A tryptophan sits on a strand of the putative N-acetyltransferase YafP from Rhodobacterales, beside a helix bearing both greasy and acidic side chains. This surface is the target of a nanobody. All structures and binding effects described here are a model's plausible estimates, and none has been measured.

Target sequence: MPWLPVVHSADEDLWFFSTIVIPAENVWVARDGSDVAGFVSANEGWLNHLYVDPGYWRRGIGSELLSEARADADELQLWTFQRNTDARRFYAAHGFDECELTDGQDNEERTPDVRMVWVRRR

Starting nanobody: QVQLQESGGGLVQAGESLRLSCAASGGIISTYGLGWFRQAPGKEREFVASIRGRFDIIYAMDFVKGRFTISRDNSKNTLYLQMNSLKPEDTAVYYCAADSRNSRRYGAEFFDYWGQGTQVTVSS

The two are predicted to dock like this:
């Protein structure tokens, strides 16, 4: 589940991403030498992952990755948990609007989530 | 005006590896979006992979994922393409290219500086 990285341990998330997500999606990877600083993945108008290694936080990497993922898109949407206030603030600051809140009964974690949508202004 | 010159092409057998280099002069590659393209006979030039930005943000096409790695060495002003597990379908002229506008786009029309190309031929 590419939009549910907190369900897995860090090692399990790396296995899932390297085996399942990378082959199946458009992926942009940020590197610092041999280290992976972060990545973003998208497919068919969905932003499925945006991850930045905690050691690289607050350096603008997330913003740069998002810019890559939406450069050739007119619209992107995503799901994030309602309790993930940092992610919601980040996406709001980048022009995403919250469009649909759920009680989470249909997601694997059974946790309230929110759909956020960005549309390119013309 | 940046000038780009590819090297490292050649004839190899399927399954072998090659490393392409693209030396830049007249400009600093760290200020450009950089990419590799390829053109097989009778086909349009197609995007292979790109690298840009301070954190070397990499994007590569599905047909080369896991086999090709784009990288650069800013101290040598040089772009690289490591090509592993080569297939006959990879036979093409390979071009390095630079996007001075940093458009974050992949079409050849968005790249304004080009090398002369280097031939890669993969026999079965």
């Amino acid at each position: 589940m590419p939009w549910l990285p907190v369900v897995h341990s860090a090692d399990e998330d790396l296995w899932f991403f390297s085996t399942i997500v990378i082959p199946a999606e458009n992926v942009w990877v940020a590197r610092d030498g041999s280290d992976v600083a972060g990545f973003v993945s998208a497919n068919e108008g969905w932003l499925n992952h945006l991850y930045v290694d905690p050691g690289y936080w607050r350096r603008g990497i997330g913003s740069e990755l998002l810019s890559e993922a939406r450069a050739d898109a007119d619209e992107l949407q995503l799901w994030t948990f309602q309790r993930n206030t940092d992610a919601r603030r980040f996406y709001a600051a980048h022009g995403f609007d919250e469009c649909e809140l759920t009680d989470g009964q249909d997601n694997e974690e059974r946790t309230p989530d929110v759909r956020m949508v960005w549309v390119r202004r013309r | 005006q940046v000038q780009l010159q590819e090297s490292g092409g050649g004839l190899v057998q399927a399954g072998e590896s090659l490393r392409l280099s693209c030396a830049a002069s007249g400009g600093i590659i760290s200020t450009y979006g950089l990419g590799w393209f390829r053109q097989a006979p009778g086909k349009e030039r197609e995007f292979v992979a790109s690298i840009r930005g301070r954190f070397d943000i990499i994007y590569a096409m599905d047909f080369v994922k896991g086999r090709f790695t784009i990288s650069r060495d800013n101290s040598k002003n040089t772009l690289y393409l490591q090509m592993n597990s080569l297939k006959p379908e990879d036979t093409a002229v390979y071009y390095c290219a630079a996007d001075s506008r940093n458009s974050r786009r992949y079409g050849a029309e968005f790249f304004d500086y080009w090398g002369q190309g280097t031939q890669v031929t993969v026999s079965s």

Numbering runs sequentially along each chain, without an antibody scheme. The binder's CDR2 pairs backbone to backbone with the target's strand at Val29 and Arg31, while its CDR3 reaches toward the target's acidic Glu64, Glu68 and Asp72. The starting design is the first running best.

The first round makes R52Q in CDR2, and predicted affinity falls. The binder's Arg52 forms a salt bridge with Glu68 on the target's helix. Glutamine keeps a hydrogen bond there but has no charge, which may account for the loss in this setting.

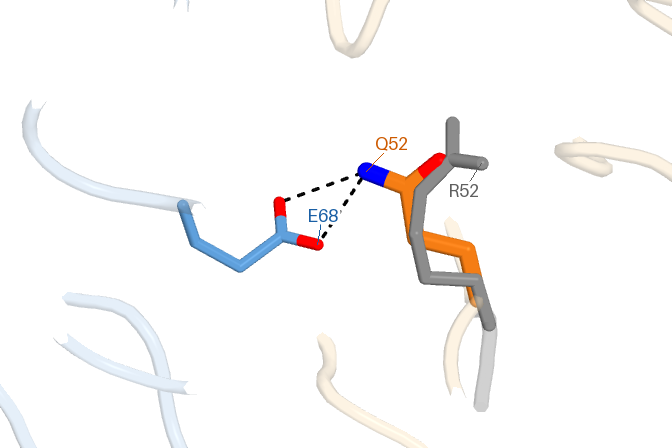
R52Q beside target Glu68, with the old side chain gray, the new one orange and the target's residues blue. These views use one predicted model apiece and draw its polar contacts as dashes; a bond that most other predictions lack is treated as absent in the text.

The computed binding call for D56E, S103V and R104H together is a loss. In CDR3, Arg104 bridges the target's Glu64 and Glu68, whereas histidine reaches only Glu68. The binder's Glu56 merely grazes the target's strand, and position 103 makes no lasting contact before or after. No single change can be blamed.

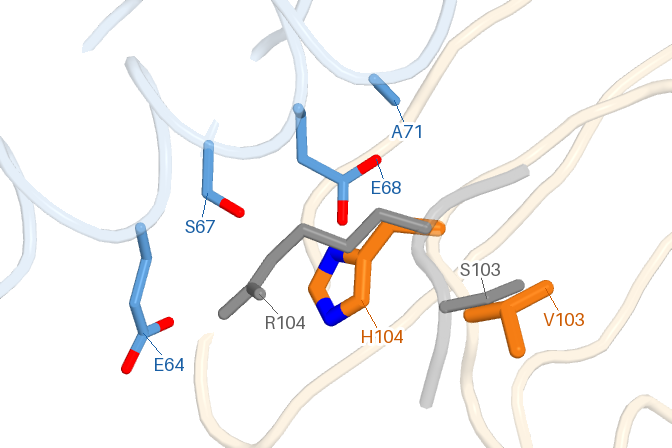
R104H and S103V with target Glu64, Ser67, Glu68 and Ala71.

With D56N and S103D, modelled affinity is similar to that of the running best, which stays in place. The binder's Asn56 lies against target Arg31, as the aspartate does, and adds a backbone hydrogen bond to it. Asp103 finds no regular partner, and the binder's Arg52 loses its salt bridge, so gain and loss may cancel.

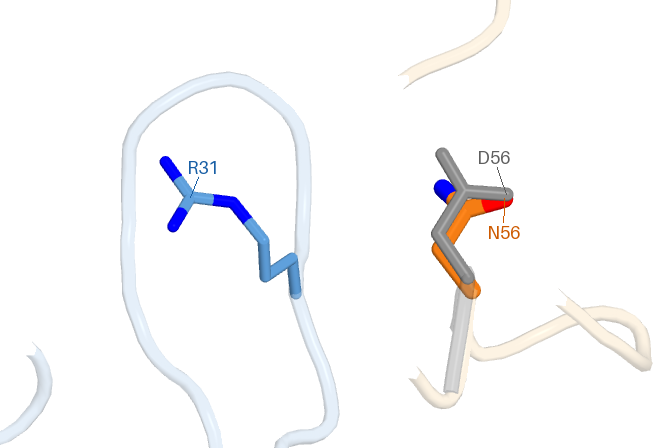
D56N beside target Arg31.

If the binder undergoes F55V, its complex is expected to form far less readily. In CDR2, Phe55 hydrogen-bonds through its backbone to target Arg31 and rests against target Tyr56, Arg59 and Ile61. The valine variant cannot be placed reliably, plausibly because so short a side chain cannot span that surface.

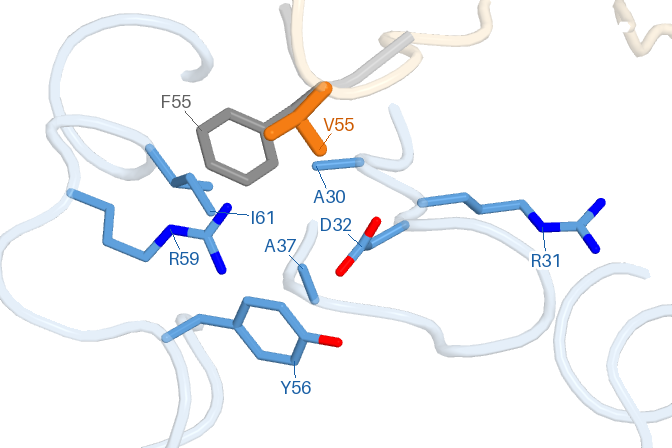
F55V among target Ala30, Arg31, Asp32, Ala37, Tyr56, Arg59 and Ile61.

I57T is predicted to leave a much poorer binder, with no dependable binding mode. The binder's Ile57 nestles between the target's strand and helix, touching Trp28, Ala30, Glu64, Leu65 and Glu68. Threonine is smaller and brings a hydroxyl, probably a poor exchange beside the tryptophan and leucine.

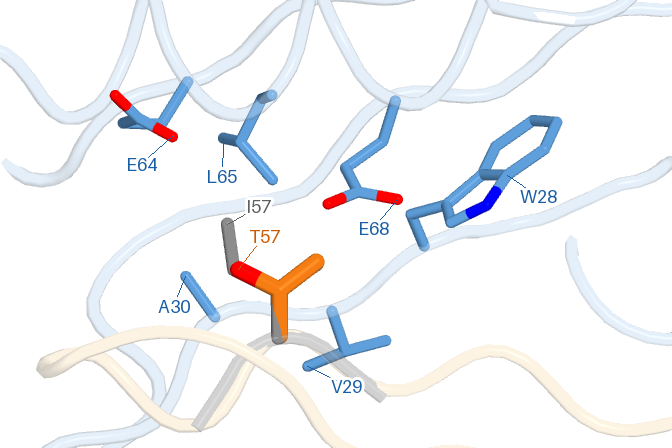
I57T, laid onto the earlier design's pose, with target Trp28, Val29, Ala30, Glu64, Leu65 and Glu68.

For D56V, predicted affinity falls steeply and the docking becomes uncertain. The binder's Asp56 only leans on target Arg31, which hardly explains so large an effect. Since asparagine is tolerated in an earlier round, charge seems an unlikely cause, and valine's branching may instead disfavor the loop's shape.

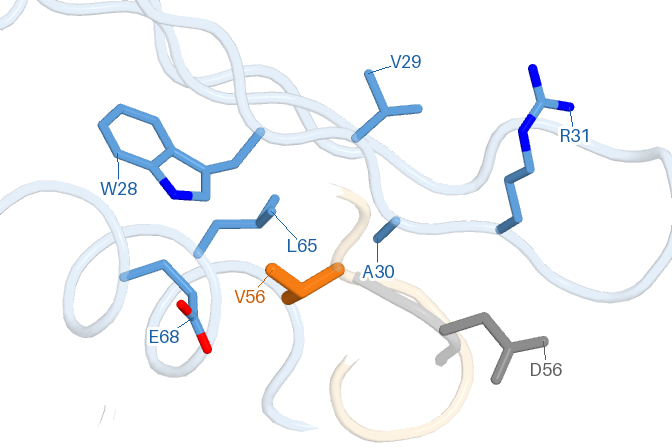
D56V, laid onto the earlier design's pose, with target Trp28, Val29, Ala30, Arg31, Leu65 and Glu68.

The modelled call for R52K, D56S and I58N is a heavy loss. These changes disturb CDR2's salt bridge to target Glu68 and its side-chain contacts with target Arg31 all at once. Lysine preserves the positive charge, but without a trustworthy complex the effects cannot be separated.

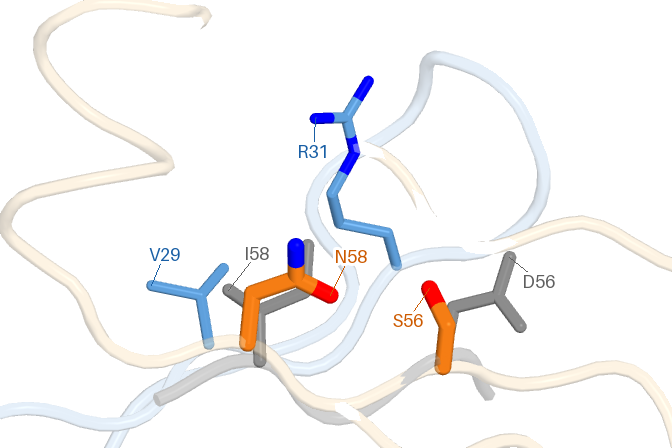
I58N and D56S with target Val29 and Arg31.

With R52H, computed affinity is lower. Like glutamine, histidine offers target Glu68 a hydrogen bond in place of a salt bridge. The binder's Phe55 also loses its backbone bond to target Arg31 and its contact with Arg59, suggesting that the loop shifts.

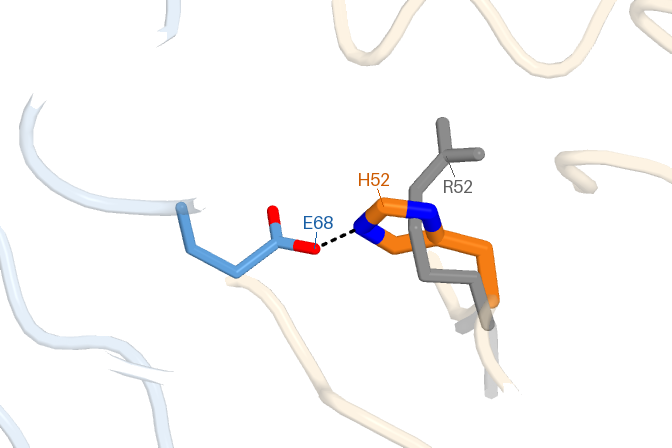
R52H beside target Glu68.

If the binder undergoes Y106K in CDR3, the complex is expected to form more readily. Tyr106 hydrogen-bonds to target Trp28, while lysine instead makes a salt bridge with target Asp72, a pairing that seems to suit this acidic edge. The binder's Phe55 also gains contact with target Asp32. This variant becomes the running best.

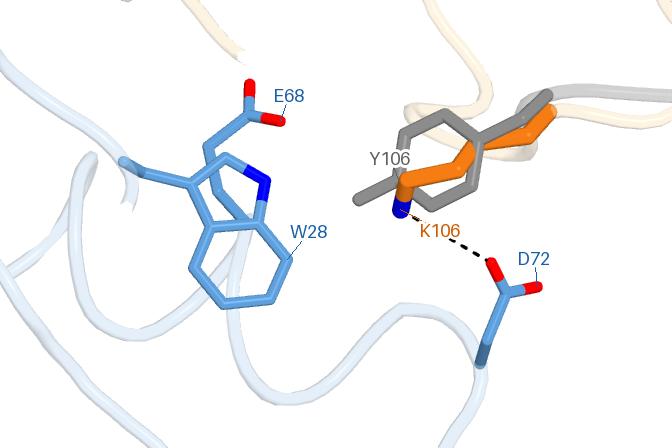
Y106K with target Trp28, Glu68 and Asp72.

R52W, S103N and R104N are predicted to leave a far poorer binder, whose position is unresolved. Both binder arginines that pair with target Glu68 disappear, and one gives way to a bulky ring. Lost charge, crowding or both could be responsible.

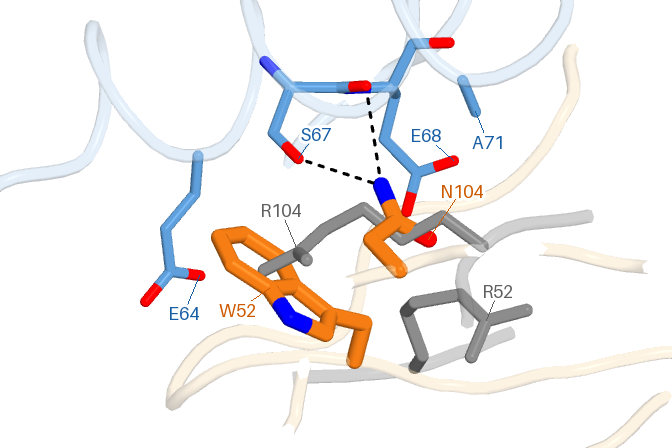
R104N and R52W with target Glu64, Ser67, Glu68 and Ala71.

For I58T with R104G, predicted affinity rises, and both are carried forward. The binder's Thr58 keeps the backbone bond to target Val29 but gives up isoleucine's contact with Arg31. Gly104 surrenders the salt bridge to target Glu68, yet the binder's Arg105 now lies against target Asp72 and Lys106 adds a backbone hydrogen bond to it. Glycine may let CDR3 settle closer, although neither change is tested alone.

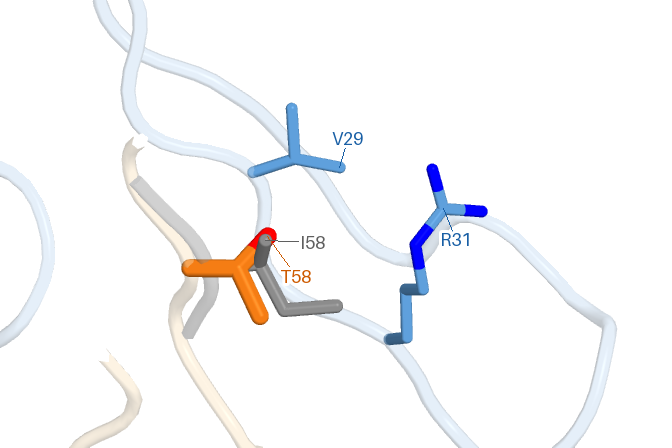
I58T with target Val29 and Arg31.

The computed call for R52Y, I57L and S103A is a large loss, with no credible docking. Tyrosine removes the binder's charge facing target Glu68, and Ser103 has only a glancing contact to lose. Leucine is as greasy as Ile57 but branches differently, so it may fit poorly between target Trp28 and Leu65. The combination leaves the cause open.

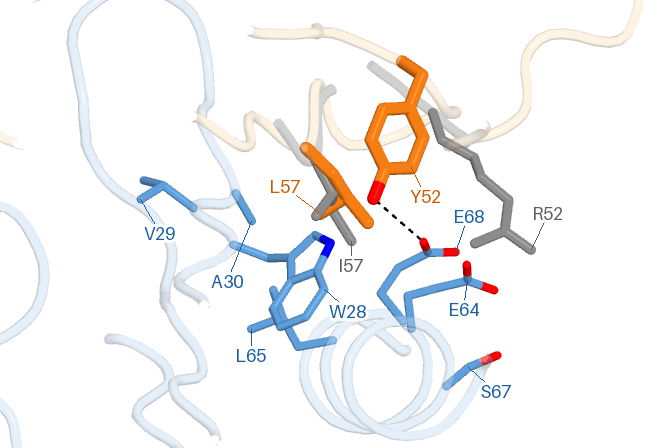
I57L and R52Y with target Trp28, Val29, Ala30, Glu64, Leu65, Ser67 and Glu68.

With R52Q, N102Q and S103T, modelled affinity is higher, making this the running best. The binder's Gln52 again trades the salt bridge with target Glu68 for a hydrogen bond. Gln102 stays clear of the target and Thr103 only brushes its Ala71, but the binder's Phe55 gains contact with target Arg31, Asp32 and Tyr56. Since R52Q alone is a predicted loss in the first round, its effect may depend on the remodelled CDR3, or its companions may outweigh it.

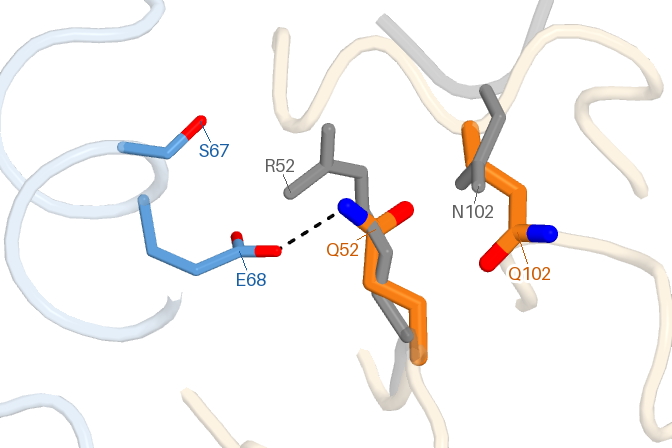
R52Q and N102Q with target Ser67 and Glu68.

If the binder undergoes I57W, T58M and R105H, the complex is expected to form far less readily, and its geometry is uncertain. Tryptophan may be too large for the space Ile57 fills. Methionine lacks the hydroxyl of Thr58, which by now hydrogen-bonds to target Arg31, and histidine is unlikely to reproduce Arg105's salt bridge with target Asp72. Any of these could contribute.

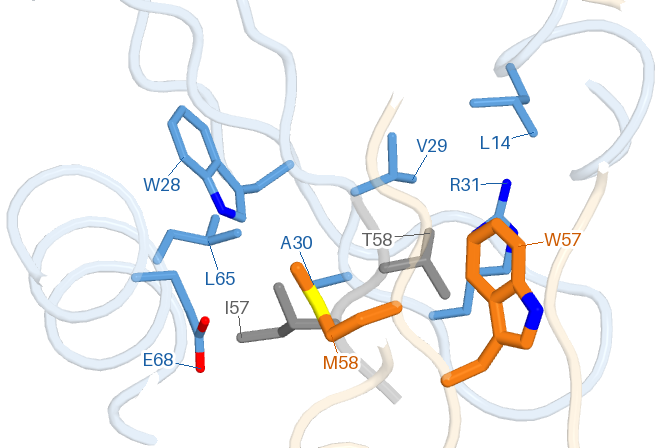
I57W and T58M, laid onto the earlier design's pose, with target Leu14, Trp28, Val29, Ala30, Arg31, Leu65 and Glu68.

T58V, Y59H and T103S are predicted to leave a much poorer binder. Val58 retains the backbone bond to target Val29 but loses the hydrogen bond to Arg31. His59 still bonds to target Asn26 and touches Trp28, though it no longer rests against Asn26 as tyrosine does. Position 103 remains peripheral. The binder's Lys106 also loses its salt bridge with target Asp72, so the damage appears spread over both loops.

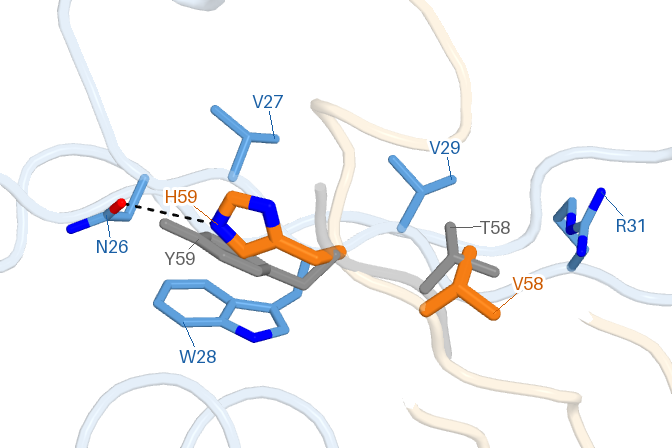
T58V and Y59H with target Asn26, Val27, Trp28, Val29 and Arg31.

The best design overall comes from the thirteenth round and carries R52Q, I58T, N102Q, S103T, R104G and Y106K. Its interface is modelled with confidence, and it is predicted to bind far better than the start.

Final nanobody: QVQLQESGGGLVQAGESLRLSCAASGGIISTYGLGWFRQAPGKEREFVASIQGRFDITYAMDFVKGRFTISRDNSKNTLYLQMNSLKPEDTAVYYCAADSRQTGRKGAEFFDYWGQGTQVTVSS

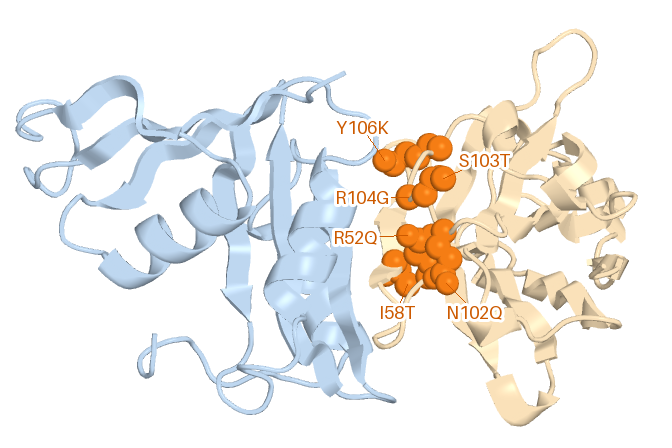
The final complex, with the target pale blue, the binder pale orange and the side chains that differ from the start as orange spheres.

For this target, the predictions favor a CDR2 paired with the strand at Val29 and Arg31, anchored by a broad aromatic at binder position 55 and isoleucine at 57. The favored binder also has Thr58 bonding to target Arg31 and Tyr59 covering target Asn26 and Trp28. Positive side chains serve the acidic edge, with binder Arg105 and Lys106 meeting Asp72 and binder Arg54 meeting Glu64. Not every salt bridge is needed, since the final binder does well with a hydrogen-bonding glutamine at 52 and glycine at 104. The predictions warn against shrinking Phe55, making Ile57 polar or putting valine at 56 and, less certainly, against other shapes at 57 or bulky aromatics at 52.